# Fitting a Minibinder to a Chemotaxis Protein

A proline stands out at this binding site, set between a tyrosine and a glycine in a long loop. The loop belongs to our target, a methyl-accepting chemotaxis protein from the Pseudomonas syringae group, and an 85-residue minibinder meets it with the face of a beta sheet.

Target sequence: MQASVNELTELGQGMCFDVRGQRLADLSLNLIEIIDRNLYELTCDVRWWATDASLVDVLTTPTAQNRAHSSERLGVILDSYTVYLDIWVADMNGLVIASGRPDTFGNVIGANVTDAPWFKQAVRHSSGDQYFAGEVAVEPLLNGSQTCAFSAAVRRDAGKHLPVIGVIGIFFDWKNQSDSVIQGVRLSDEERARTRVMMVDADHKVIASSDAQSPLGQSIDVQINAGQATGYSTLPNNNIQGYSMTPGFETYPGMGWLGVIEQRLP

Starting binder: MVQLYQFSAKDDKGNKYRVHLRITKKDGKVKYAMAVRKLKDDGKWSFPLFFEGEYDESLTPEEQVKKVLREKMGLKNFEIEESII

Predicted starting complex, target first:
Amino acid sequence: MQASVNELTELGQGMCFDVRGQRLADLSLNLIEIIDRNLYELTCDVRWWATDASLVDVLTTPTAQNRAHSSERLGVILDSYTVYLDIWVADMNGLVIASGRPDTFGNVIGANVTDAPWFKQAVRHSSGDQYFAGEVAVEPLLNGSQTCAFSAAVRRDAGKHLPVIGVIGIFFDWKNQSDSVIQGVRLSDEERARTRVMMVDADHKVIASSDAQSPLGQSIDVQINAGQATGYSTLPNNNIQGYSMTPGFETYPGMGWLGVIEQRLP
Amino acid sequence: MVQLYQFSAKDDKGNKYRVHLRITKKDGKVKYAMAVRKLKDDGKWSFPLFFEGEYDESLTPEEQVKKVLREKMGLKNFEIEESII
Repeated sequence: MQASVNELTELGQGMCFDVRGQRLADLSLNLIEIIDRNLYELTCDVRWWATDASLVDVLTTPTAQNRAHSSERLGVILDSYTVYLDIWVADMNGLVIASGRPDTFGNVIGANVTDAPWFKQAVRHSSGDQYFAGEVAVEPLLNGSQTCAFSAAVRRDAGKHLPVIGVIGIFFDWKNQSDSVIQGVRLSDEERARTRVMMVDADHKVIASSDAQSPLGQSIDVQINAGQATGYSTLPNNNIQGYSMTPGFETYPGMGWLGVIEQRLP
Repeated sequence: MVQLYQFSAKDDKGNKYRVHLRITKKDGKVKYAMAVRKLKDDGKWSFPLFFEGEYDESLTPEEQVKKVLREKMGLKNFEIEESII
């Protein structure tokens, strides 16, 4: 009698754990999928706008009029693409000669970006089909905003295989977009009080969190089940962790980031 | 339908690589998307190089990765194995 009651109790707890664990794994997948869809579109935008006539013109003939016109053009683009903080155009010397928000980010035009990975990588691309995708970082020239930079080479006459004449960089509004995705996770208020929702990079360092105590770059111990891109596991103190590696979207394979959700069971 | 794979690779000079592979089958066409990172001398992974194309269905995922590393990155002698993150 007593042993059978204990066995039924343990079975019931195990089934409840698996149901909750699978739910957290599923929520973590939905979380990170939204990011990949946005970043896929950014890979398309950066390559498309790299062929914009005003950008080709300003990099070919950098008159004051062409610089002002290209900056105005970039500002018009940003009015419709509110998920982007700014768009920068740098010449082959790494000088930023046009930007989309010069009144908001007053130190961008005239900055030297020769050491920036998004510039260094894009100038070496051999085709207009190539793009650079950056990690989440703080950008001082964007008032310390958290962003990921995507870039592509601007080429003479917008020809896919013609010589590089400069680089376009698009700065994704990481903080606001990742916060919006995290807050959109379907948790009750009671659940949210005992749940931490995170995104981590490929080295399992925090790039976004629902918990203000989990700063950018904090290392997280993600309990990855062998052979499983999505899974869940037990943590100490009646906690459970669900995770999902980014699946990518379309031709964007993703950066190897993970959605991670940790919840204390009631 | 989507399939995800990870691989590690090491070339004949000792350079280490991490590969993410996404295979998509849609409307009878099979495509791949791939990200390749190189382990730098400072112990950090490089930013990824991206490749995409039509997936050769006669190849296993490992064989497709080998083909891309050989044809797109010019690697000639390397070891590869599927890794789990």

Each trial makes one change to the incumbent, the best design so far. The structures, and every verdict on whether binding rises, falls or holds, come from computation rather than measurement.

## Trial 1: F47L

Problem: Binder Phe47 reaches from a loop to target Pro117, Phe132, Gly134 and Glu135. What happens when F47L trades its ring for a branched chain?

Solution: The change is predicted to be very harmful, so the incumbent stays. Leucine keeps target Phe132 and Glu135 but loses Pro117 and Gly134, while binder Arg22 adds packing against target Glu250. A branched hydrocarbon may fit this surface less well than a flat ring.

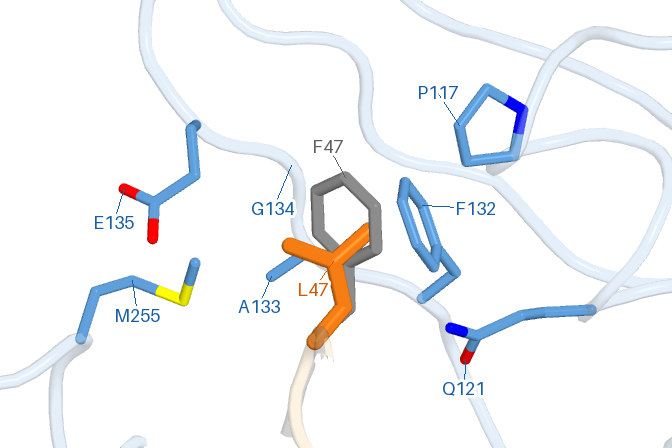
F47L, with the old side chain in gray, the new one in orange, and target residues including Pro117, Phe132 and Glu135 in blue. Dashes in these pictures mark polar contacts in a single prediction; a bond that most other predictions lack is treated as absent in the text.

## Trial 2: A33I

Problem: On the binder's third strand, Ala33 rests against target Thr251 and Pro253. How does the larger side chain of A33I fare?

Solution: This variant is expected to be a far weaker binder and is dropped. It cannot be placed reliably on the target, so crowding of the loop is only a plausible guess.

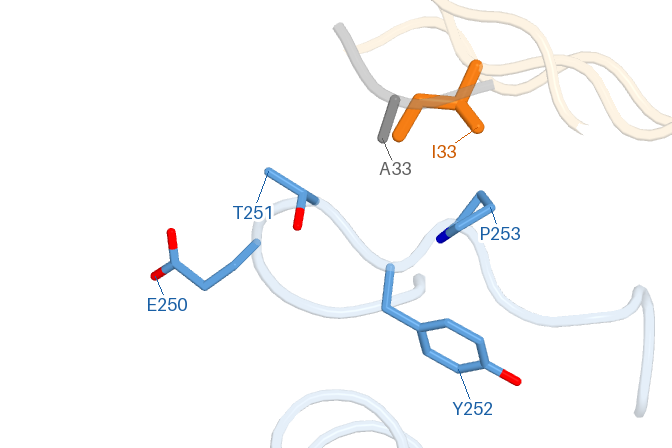
A33I beside target Glu250, Thr251, Tyr252 and Pro253.

## Trial 3: Q6L

Problem: Binder Gln6, on the first strand, touches target Met245. What does Q6L do by making this position nonpolar?

Solution: Leucine is predicted to be very harmful, and glutamine stays. The Met245 contact survives, but binder Ala35 loses target Pro253 and binder Ile84 loses target Gly227. Those losses suggest that the sheet sits differently.

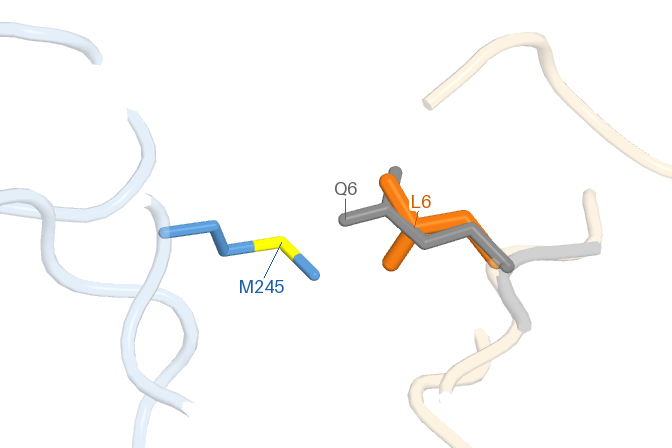
Q6L next to target Met245.

## Trial 4: F47A

Problem: F47A removes the binder ring that covers target Pro117, Phe132, Gly134 and Glu135. How does a lone methyl group compare?

Solution: The variant is expected to be a weaker binder and is set aside. Alanine reaches only target Phe132, though binder Arg22 gains target Pro253. Lost packing cannot be the whole explanation, since leucine keeps more and fares worse.

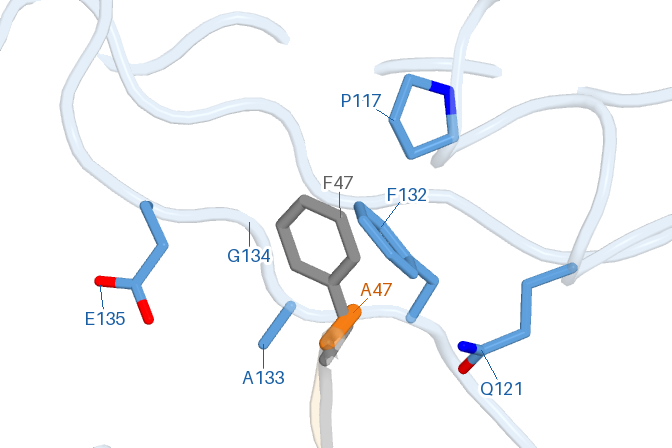
F47A with target Pro117, Phe132, Gly134 and Glu135.

## Trial 5: A35W

Problem: Binder Ala35, on the third strand, lies against target Pro253. Aromatic rings often stack on proline, so what comes of A35W?

Solution: The change is predicted to be very harmful and is not kept. No dependable bound arrangement emerges. Perhaps the gap between sheet and loop is too narrow for tryptophan.

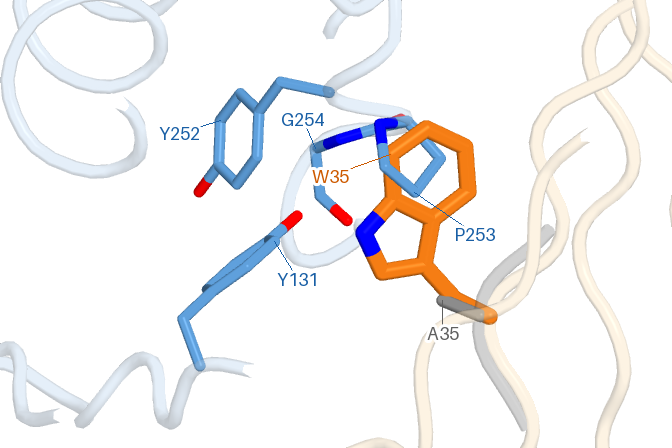
A35W overlaid on the earlier design's pose, with target Tyr131, Tyr252, Pro253 and Gly254.

## Trial 6: E52D

Problem: Binder Glu52, on the fourth strand, forms a salt bridge with target Arg47 and touches target Thr251. What follows when E52D shortens it by a carbon?

Solution: Aspartate is predicted to be helpful, and this variant becomes the incumbent. Binder Asp52 still touches Thr251 but gives up the salt bridge. The contacts do not explain the gain, although exposed salt bridges often contribute little because water competes for both charges.

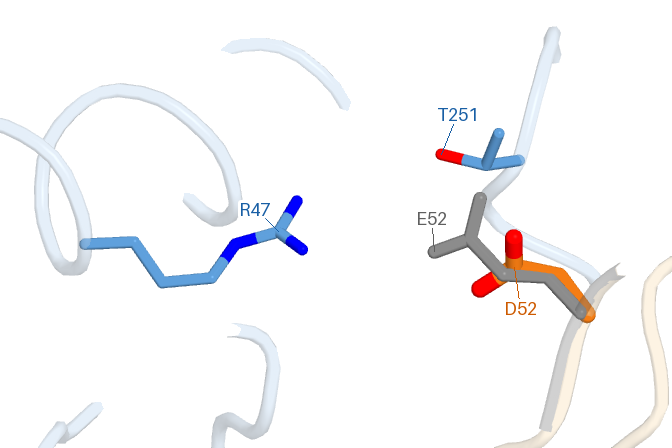
E52D with target Arg47 and Thr251.

## Trial 7: F47L

Problem: In the new incumbent, binder Phe47 still meets target Pro117, Phe132, Gly134 and Glu135. How does F47L behave in this background?

Solution: Once again, the result is expected to be a much weaker binder, and it is discarded. This time there is no trustworthy model of the complex, but the outcome is consistent with leucine suiting the patch poorly.

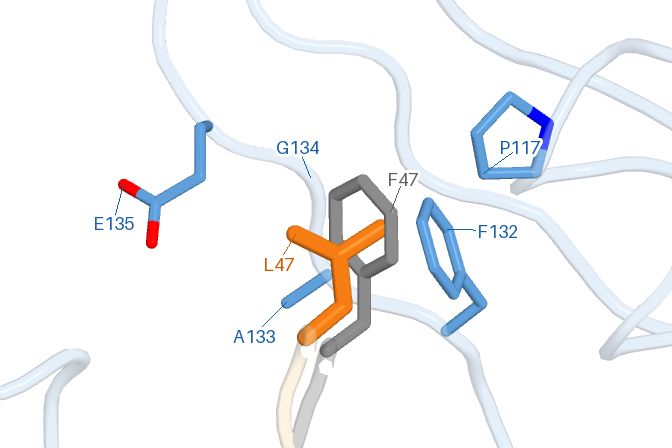
F47L near target Pro117, Phe132, Ala133, Gly134 and Glu135.

## Trial 8: F47N

Problem: F47N puts a small polar amide where the binder's ring contacts target Pro117, Phe132, Gly134 and Glu135. What is the effect?

Solution: The change is predicted to be harmless but offers no clear gain, so Phe47 stays. Like alanine, asparagine touches only target Phe132, so contacts do not explain the difference. Its flat amide may be comfortable in a partly exposed loop.

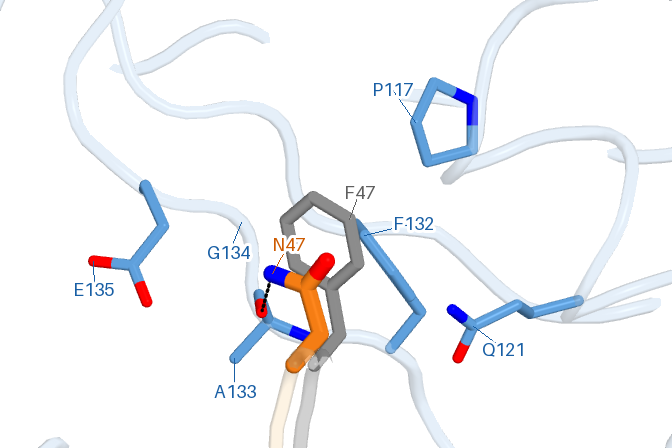
F47N alongside target Pro117, Gln121, Phe132 and Glu135.

## Trial 9: F47V

Problem: With F47V, a compact hydrophobic side chain replaces the binder ring lying on target Pro117, Phe132, Gly134 and Glu135. Where does it rank?

Solution: Valine is predicted to be very harmful and is rejected. It retains only target Phe132, and binder Arg22 loses its hydrogen bond to the backbone of target Gly248. Shape may matter more than hydrophobicity here: flat phenylalanine and asparagine do best, alanine worse, and branched leucine and valine worst.

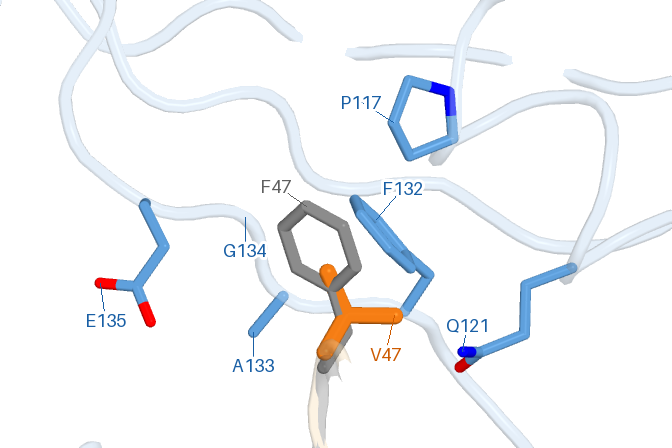
F47V with target Pro117, Phe132, Gly134 and Glu135.

## Trial 10: L4V

Problem: Binder Leu4, on the first strand, leans on target Pro247. What does trimming it with L4V do?

Solution: This design is expected to be a stronger binder and takes over as incumbent, carrying E52D with it. Valine keeps the Pro247 contact, and binder Arg22 now touches target Pro253. Valine favors beta strands, so it may steady the sheet while still reaching its partner.

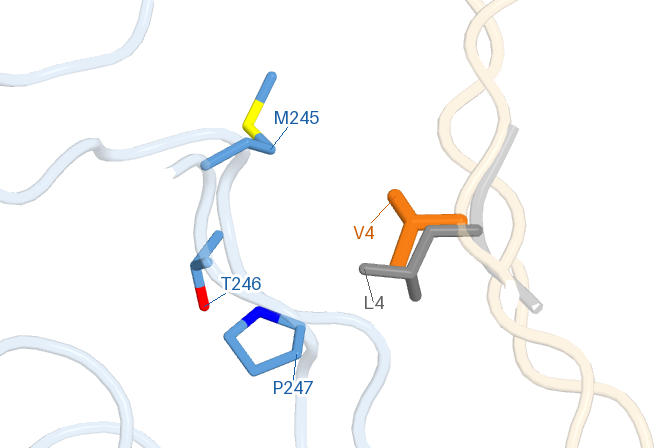
L4V beside target Met245, Thr246 and Pro247.

## Trial 11: I84P

Problem: Near the binder's C terminus, loop residue Ile84 contacts target Ala226. How does the more rigid backbone of I84P affect things?

Solution: Proline is predicted to be harmful, leaving the incumbent in place. It loses Ala226 and only grazes target Gly227. The tail probably benefits from isoleucine's reach or its freer backbone.

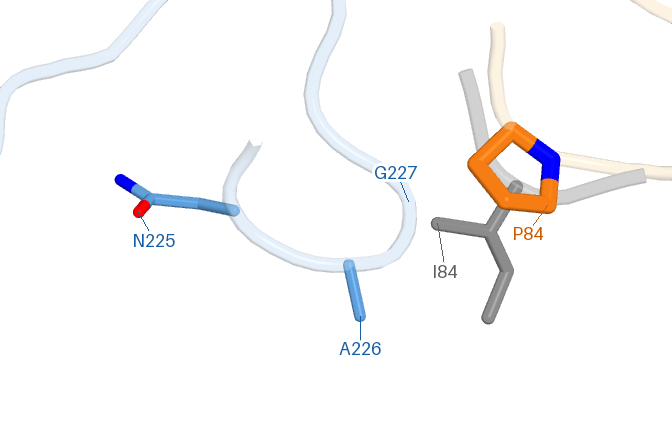
I84P near target Asn225, Ala226 and Gly227.

## Trial 12: Q64V

Problem: Gln64 sits in the binder's helix and has no lasting contact with the target. Does Q64V make a difference?

Solution: The change is predicted to be helpful and joins L4V and E52D in the incumbent. Valine makes no steady target contact either. Elsewhere, binder Val4 gains target Ala229, binder Ala33 gains target Tyr252, and binder Arg22 loses target Pro253. The effect is presumably indirect, perhaps through how the helix supports the sheet.

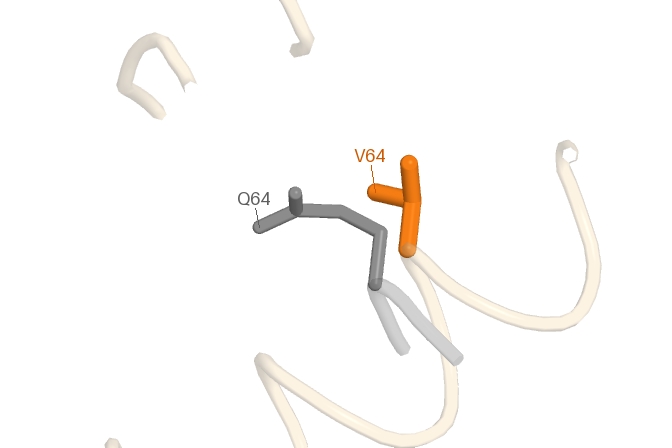
Q64V, with no target residue near enough to be drawn.

## Trial 13: A35L

Problem: Binder Ala35 presents a methyl group to target Pro253. What happens when A35L supplies a longer, flexible side chain?

Solution: A far weaker binder is expected, so alanine remains. Leucine touches target Met255 instead of Pro253. Binder Phe47 loses target Gly134 and Glu135, and target Ala229 passes from binder Val4 to binder Ile85. Together with the tryptophan result, this suggests that bulk here pushes the surfaces out of alignment.

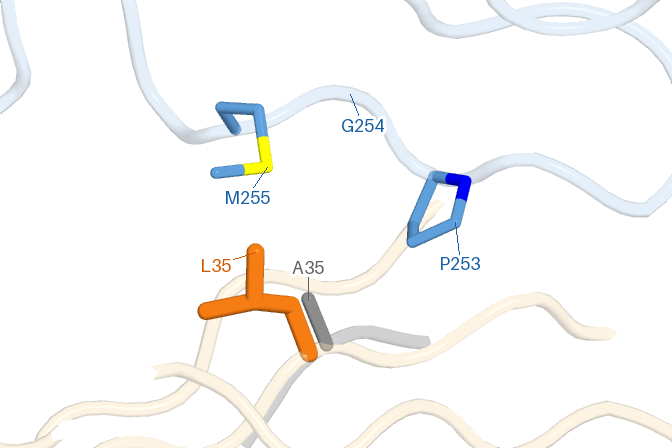
A35L with target Pro253, Gly254 and Met255.

## Trial 14: R37L

Problem: From the third strand, binder Arg37 makes a salt bridge with target Glu135 and a hydrogen bond to the backbone of target Met255. How does the uncharged R37L compare?

Solution: It is predicted to be very harmful and goes no further. Leucine finds no stable partner on the target. Binder His20 also loses hydrogen bonds to the backbone of target Thr246 and Pro253, and binder Val4 loses target Ala229. Arginine's polar links probably help position the surrounding sheet.

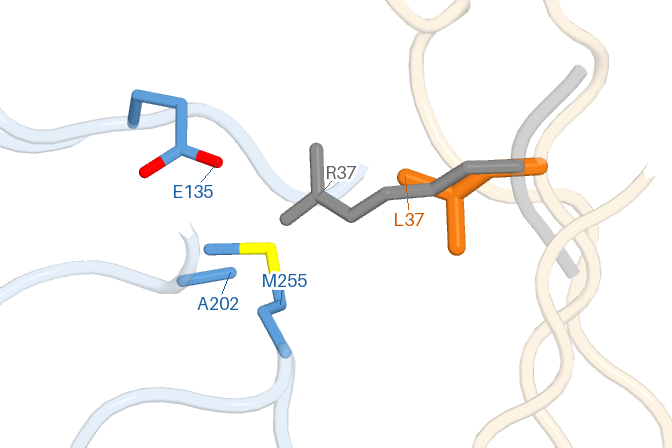
R37L among target Glu135, Ala202 and Met255.

## Trial 15: A33Y

Problem: Binder Ala33 now nestles against target Thr251, Tyr252 and Pro253. What does A33Y bring with its aromatic ring?

Solution: Tyrosine is predicted to be harmful, and the incumbent stands. It keeps Thr251 and Pro253 but loses Tyr252, as does binder Phe50. Binder Val4 and Ala35 lose target Ala229 and Pro253 respectively, while binder His20 gains target Gly254 and binder Arg22 gains target Pro253. Space seems limited, though shape probably matters too, since the smaller isoleucine costs more.

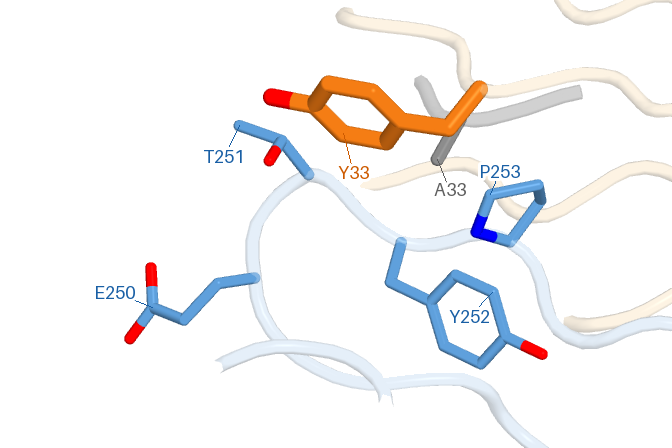
A33Y beside target Glu250, Thr251, Tyr252 and Pro253.

## What this target wants

The best design comes from trial 12 and combines L4V, E52D and Q64V. It is expected to be a much stronger binder than the start, and its interface is modelled with confidence.

Final binder: MVQVYQFSAKDDKGNKYRVHLRITKKDGKVKYAMAVRKLKDDGKWSFPLFFDGEYDESLTPEEVVKKVLREKMGLKNFEIEESII

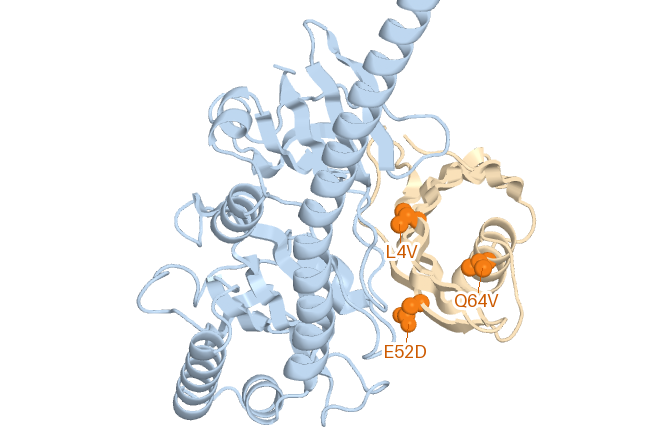
The final complex, with the target in pale blue, the binder in pale orange, and side chains that differ from the start as orange spheres.

The predictions favor a sheet lying close against the target loop around Pro253, with small alanines at binder positions 33 and 35. Polar side chains secure that loop: binder His20, Arg22 and Arg37 hydrogen-bond to its backbone, and Arg37 also pairs with target Glu135. Binder Arg18 pairs with target Asp203, while binder Phe50 covers a patch that includes target Tyr131 and Tyr252. Of these polar and aromatic supports, only Arg37 is tested by a change.

Around this center, the predictions favor a binder with valine at 4, glutamine at 6, aspartate at 52 and isoleucine at 84, plus valine at 64 away from the interface. Position 47 does best with a flat group, either phenylalanine or asparagine. The changes to avoid are added bulk at 33 or 35, leucine at 6 or 37, proline at 84, and alanine, leucine or valine at 47.